The target is the B12-binding N-terminal domain of the trimethylamine corrinoid protein from Methanosarcina barkeri.

Target sequence: MANKEEIIAKAKEAITDFDDELAEEVANEALAAGIDPVELIEKGFTAGMEEVGEKFGQGELFLPHVLAAAEAMNSGIKVITPEMEKRKSQTK

Starting antibody Fv, with VH and VL each numbered sequentially: VH: QVQLVQSGAEVKKPGASVKVSCKASGYSFLDSSINWVRQAPGQGLEWMGEIRARKGTTYYDEKFQGRVTMTRDTSISTAYMELSRLRSDDTAVYYCARRILLPGYREFYWGQGTTVTVSS VL: DIQMTQSPSFLSASVGDRVTITCRASQSISGDLAWYQQKPEKAPKRLIYKASNLDSGVPSRFSGSGSGTEFTLTISSLQPEDFATYYCQQRFRYPHTFGQGTKLEIK

All structures and binding effects here are computed and would need confirming by experiment.

## Variant 1

The variant with VL D to L at position 32 and VL R to K at position 93 is predicted to be an improved binder. VL D32 sits beside the like-charged target E24, whereas leucine packs against it, probably relieving repulsion. VL position 93 only grazes the target either way. Both mutations are carried forward.

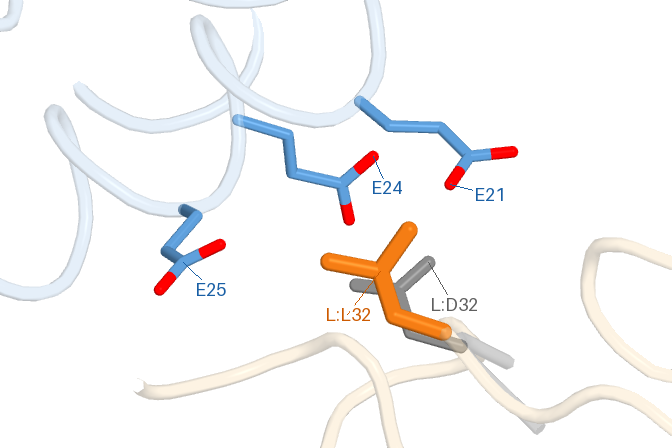
VL D to L at position 32 near target E21, E24 and E25, with the old side chain gray, the new orange and the target blue. Only one of the repeated predictions is pictured each time, with dashes for its possible hydrogen bonds; some don't hold up in repeat predictions, and the text doesn't count them.

## Variant 2

For predicted binding, VL F to Y at position 92 with VL Y to W at position 94 is slightly harmful. The larger rings keep the same partners, target N28 for the first and target K10, L22 and E25 for the second, leaving the small loss unexplained. Neither is kept.

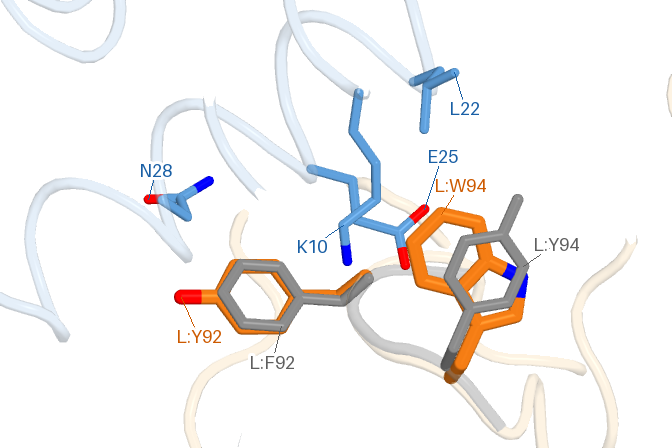
VL F to Y at position 92 and Y to W at position 94, with target K10, L22, E25 and N28.

## Variant 3

Swap in VH K to S at position 55 and VL L to T at position 32, and the modelled binder ends up far weaker. Serine hydrogen-bonds to target D17, but VH R52 and R54 lose their salt bridges to that residue. Threonine also gives up packing against target E24. Both mutations are dropped.

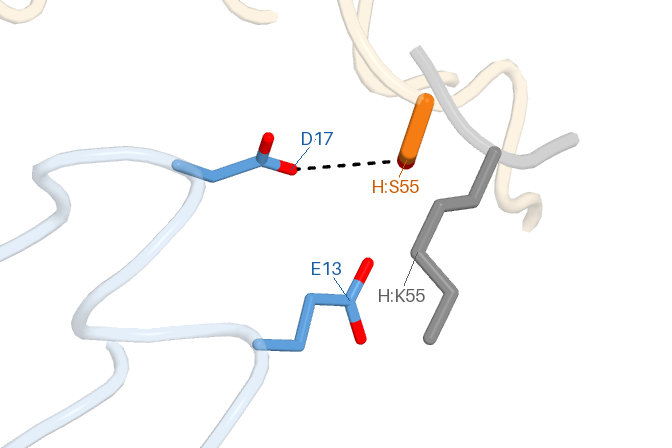
VH K to S at position 55, with target E13 and D17.

## Variant 4

With VH L to R at position 101 and VH P to L at position 103, predicted binding is weaker than for the best design so far. Arginine leaves target D17 and D19 for salt bridges with target D20 and E71. Leucine meets target L67 in place of proline's P64, H65 and A68. The new charge pairs apparently do not repay the displaced contacts, and neither mutation stays.

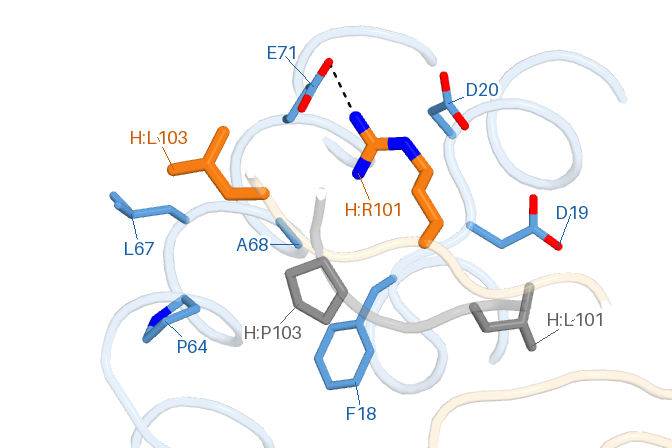
VH L to R at position 101 and P to L at position 103, with target D20, P64, L67 and E71.

## Variant 5

The variant with VH R to F at position 52, VL K to H at position 93 and VL H to N at position 96 is modelled as a severely compromised binder and is discarded. No reliable binding geometry emerges, so its contacts are unknown. Plausibly it misses the salt bridges from VH R52 to target D17 and D19, and the hydrogen bond from VL H96 to target E25.

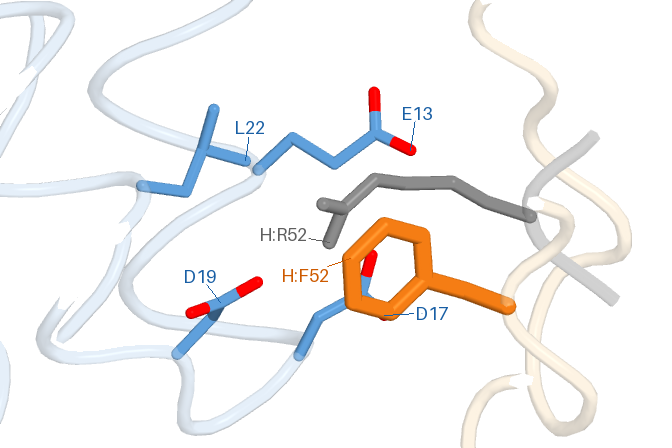
VH R to F at position 52, with target E13, D17, D19 and L22.

## Variant 6

For computed binding, VH D to L at position 31 with VH R to N at position 99 is very harmful. Leucine gains packing against target F18, while asparagine forfeits a salt bridge to target D19. These contacts do not fully explain so large a drop. Neither mutation is retained.

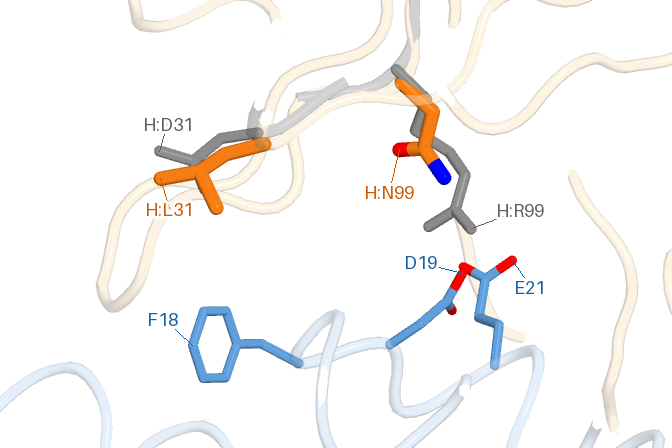
VH D to L at position 31 and R to N at position 99, with target F18, D19 and E21.

## Variant 7

Introduce VH L to W at position 101 and VL K to N at position 50, and the binder is predicted to end up much weaker. Tryptophan contacts target F18 and hydrogen-bonds to target D19, but asparagine cannot keep lysine's salt bridge to target D20. VH R52 and R54 also lose their bridges to target D17. Lost charge pairing is a likely cause, and the pair is dropped.

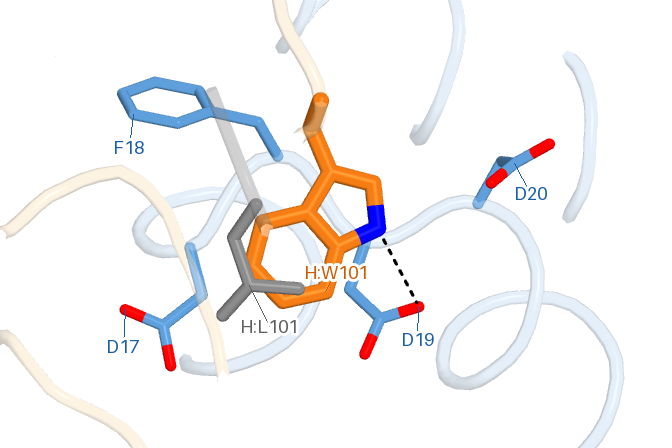
VH L to W at position 101, with target D17 through D20.

## Variant 8

With VH D to I at position 31 and VH P to Q at position 103, modelled binding is weaker, so neither advances. Isoleucine rests against target F18. Glutamine hydrogen-bonds to target E71 but leaves target P64 and H65. As in variant 4, the compact proline may suit this helical surface better.

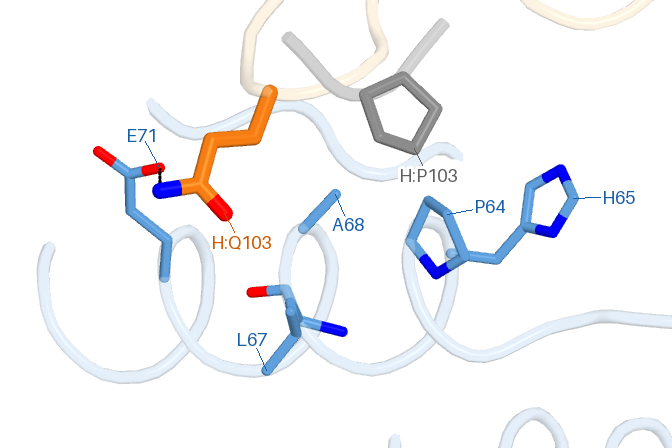
VH P to Q at position 103, with target P64, H65, A68 and E71.

## Variant 9

The variant with VH K to S at position 55 and VL F to N at position 92 is predicted to be a compromised binder and is set aside. Serine gains a hydrogen bond to target E13, but VH T57 loses both its bond and its packing there, possibly a poor trade. Asparagine replaces ring packing against target N28 with a hydrogen bond.

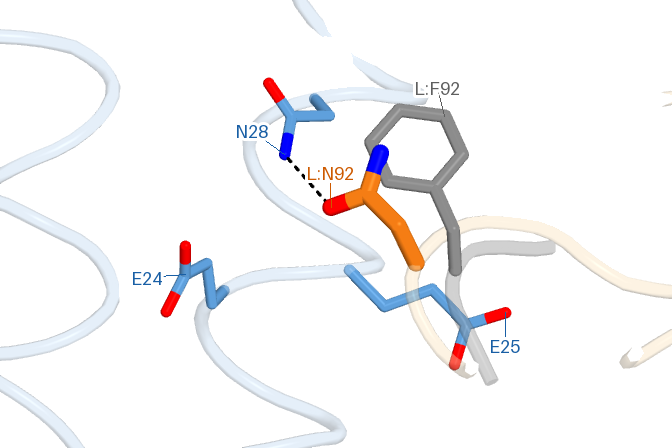
VL F to N at position 92, with target E24, E25 and N28.

## Variant 10

For expected binding, VH L to H at position 101 with VL L to P at position 32 is harmful. Histidine preserves leucine's contacts and adds a hydrogen bond to the backbone of target D17. Proline hardly reaches target E24, however, and VH Y59 loses its bond to target E13. The losses may add up, and neither mutation is kept.

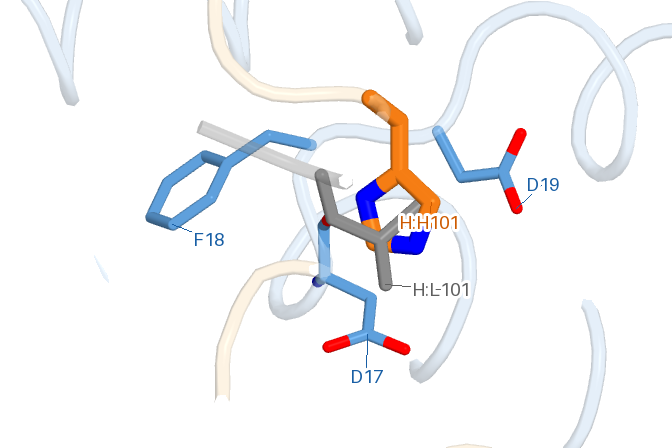
VH L to H at position 101, with target D17, F18 and D19.

## Variant 11

Swap in VH L to R at position 101 and VL S to D at position 30, and predicted binding roughly matches the best design so far. This time arginine forms a salt bridge with target D17, while VH R54 loses its own. Aspartate hydrogen-bonds to target N28 but puts negative charge beside target E24. Gains and costs may cancel, and neither mutation is adopted.

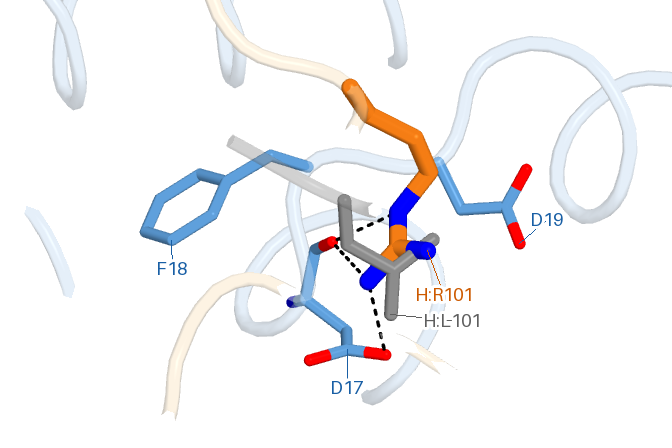
VH L to R at position 101, with target D17, F18 and D19.

## Variant 12

With VH L to K at position 101, VL K to Y at position 50 and VL F to N at position 92, computed binding is about the same, and none is kept. Lysine takes over the bridge to target D17 from VH R54. Tyrosine replaces a salt bridge to target D20 with hydrogen bonding and packing, and asparagine bonds to target N28. These look like even exchanges.

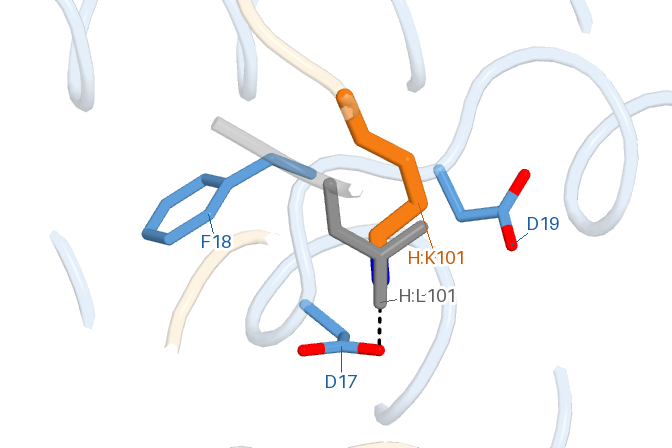
VH L to K at position 101, with target D17, F18 and D19.

## Variant 13

The variant with VH E to L at position 107, VL L to T at position 32 and VL K to R at position 93 is modelled as equivalent to the best design so far, which stands. VH position 107 makes no stable contact, arginine only brushes the target, and threonine loses packing against target E24. Removing aspartate may therefore matter more in variant 1 than adding leucine.

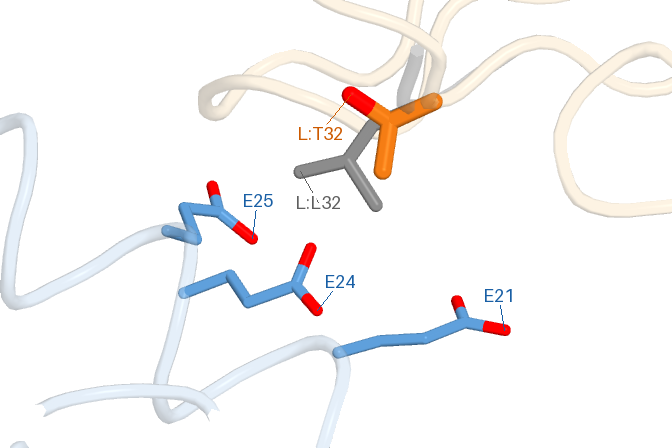
VL L to T at position 32, with target E21, E24 and E25.

## Variant 14

For predicted binding, VH R to T at position 99 with VL F to N at position 92 is inconsequential, and the pair is not adopted. Threonine loses the salt bridge to target D19. Possibly compensating, asparagine hydrogen-bonds to target N28, while VL L32 and K93 gain contacts with target E25.

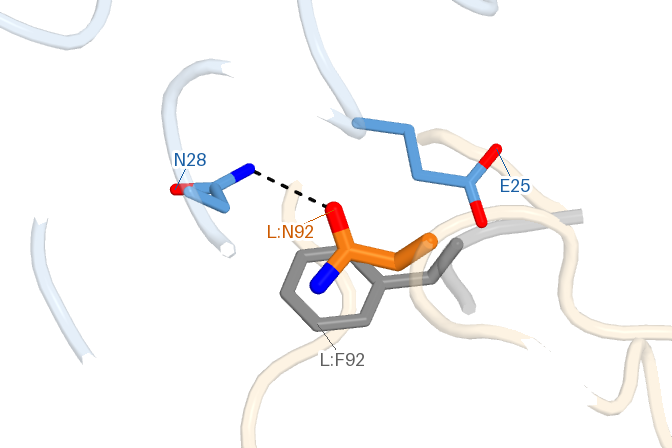
VL F to N at position 92, with target E25 and N28.

## Variant 15

Introduce VL G to S at position 31 and VL F to N at position 92, and the modelled binder ends up stronger. Serine only skims target E24, while asparagine again bonds to target N28. Target E25 gains packing from VL L32 and a backbone hydrogen bond with VL K93, now with no contact lost elsewhere, which may explain the benefit. Both mutations are carried forward.

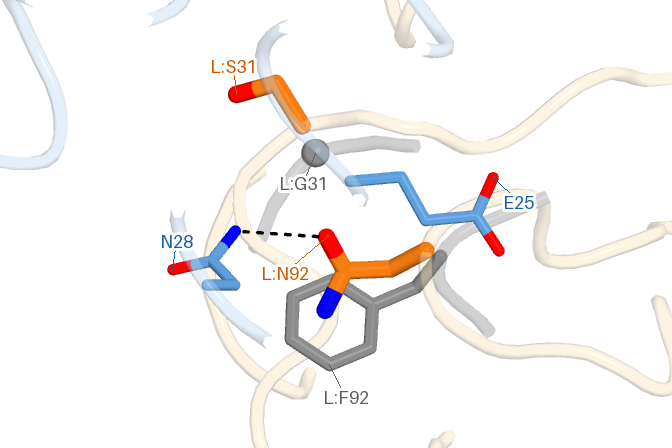
VL G to S at position 31 and F to N at position 92, with target E25 and N28.

## Variant 16

With VH S to L at position 33, VH L to G at position 102 and VH E to L at position 107, predicted binding is slightly stronger than for the best design so far. VH L33 grazes target D19, VH G102 grazes target F18 and A68, and VH L107 has no stable contact. The effect may be indirect, since VH R99 gains a salt bridge to target D20. All three are kept.

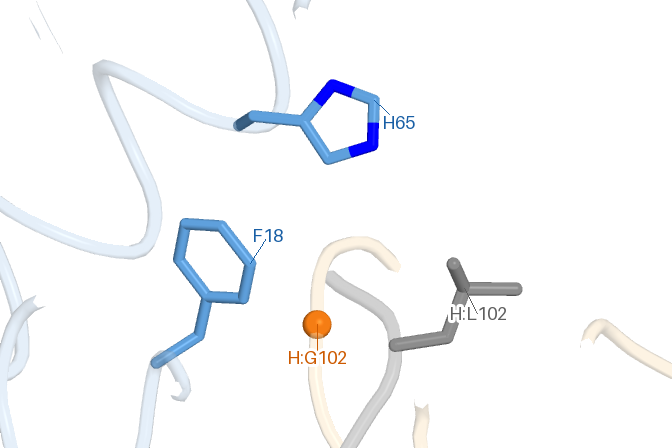
VH L to G at position 102, with target F18 and H65.

## Variant 17

The variant with VH K to S at position 55 and VH R to T at position 99 is predicted to be a poorer binder and is dropped. Threonine gives up salt bridges to target D19, D20 and E21. Serine bonds to target E13 as VH T57 loses packing there. Either mutation could contribute.

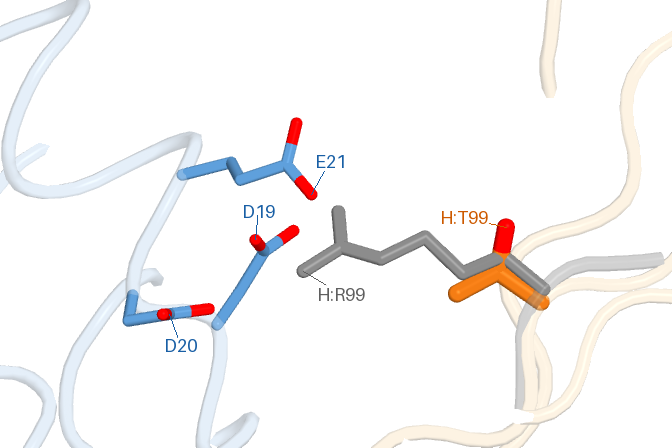
VH R to T at position 99, with target D19, D20 and E21.

## What this target wants

The best design overall is variant 16, predicted to bind far better than the start. It carries VH L33, G102 and L107 with VL S31, L32, N92 and K93.

Final sequence: VH: QVQLVQSGAEVKKPGASVKVSCKASGYSFLDSLINWVRQAPGQGLEWMGEIRARKGTTYYDEKFQGRVTMTRDTSISTAYMELSRLRSDDTAVYYCARRILGPGYRLFYWGQGTTVTVSS VL: DIQMTQSPSFLSASVGDRVTITCRASQSISSLLAWYQQKPEKAPKRLIYKASNLDSGVPSRFSGSGSGTEFTLTISSLQPEDFATYYCQQRNKYPHTFGQGTKLEIK

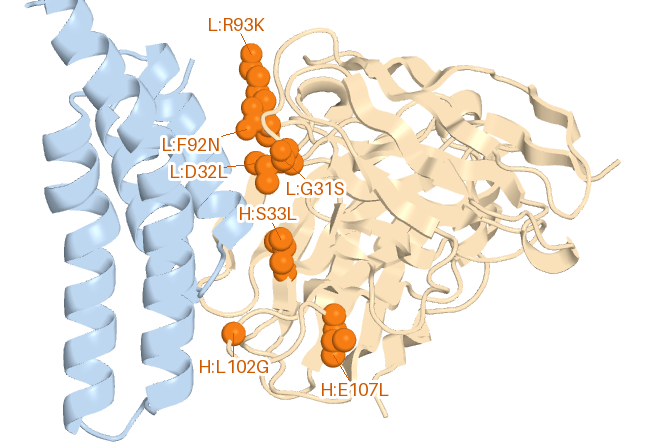
The final complex, with the target pale blue, the binder pale orange and the mutated side chains as orange spheres.

The predictions favor positive side chains facing the acidic target residues D17, D19, D20 and E21, supplied by VH R52, R54, R99 and R106 and VL K50 and R91. Every variant that loses the bridge from VH R52 to target D17 fares far worse, whereas a basic residue at VH position 101 can apparently stand in for VH R54.

Around target E24, E25 and N28, they favor packing and hydrogen bonds from VL L32, N92, Y94 and H96. They also favor keeping VH T57 against target E13 and the compact VH P103 against target P64 and H65.

They disfavor aspartate at VL position 32, serine at VH position 55, tryptophan at VH position 101, and replacing VH R52 or P103. Because no mutation is tested alone, each of these preferences remains an inference.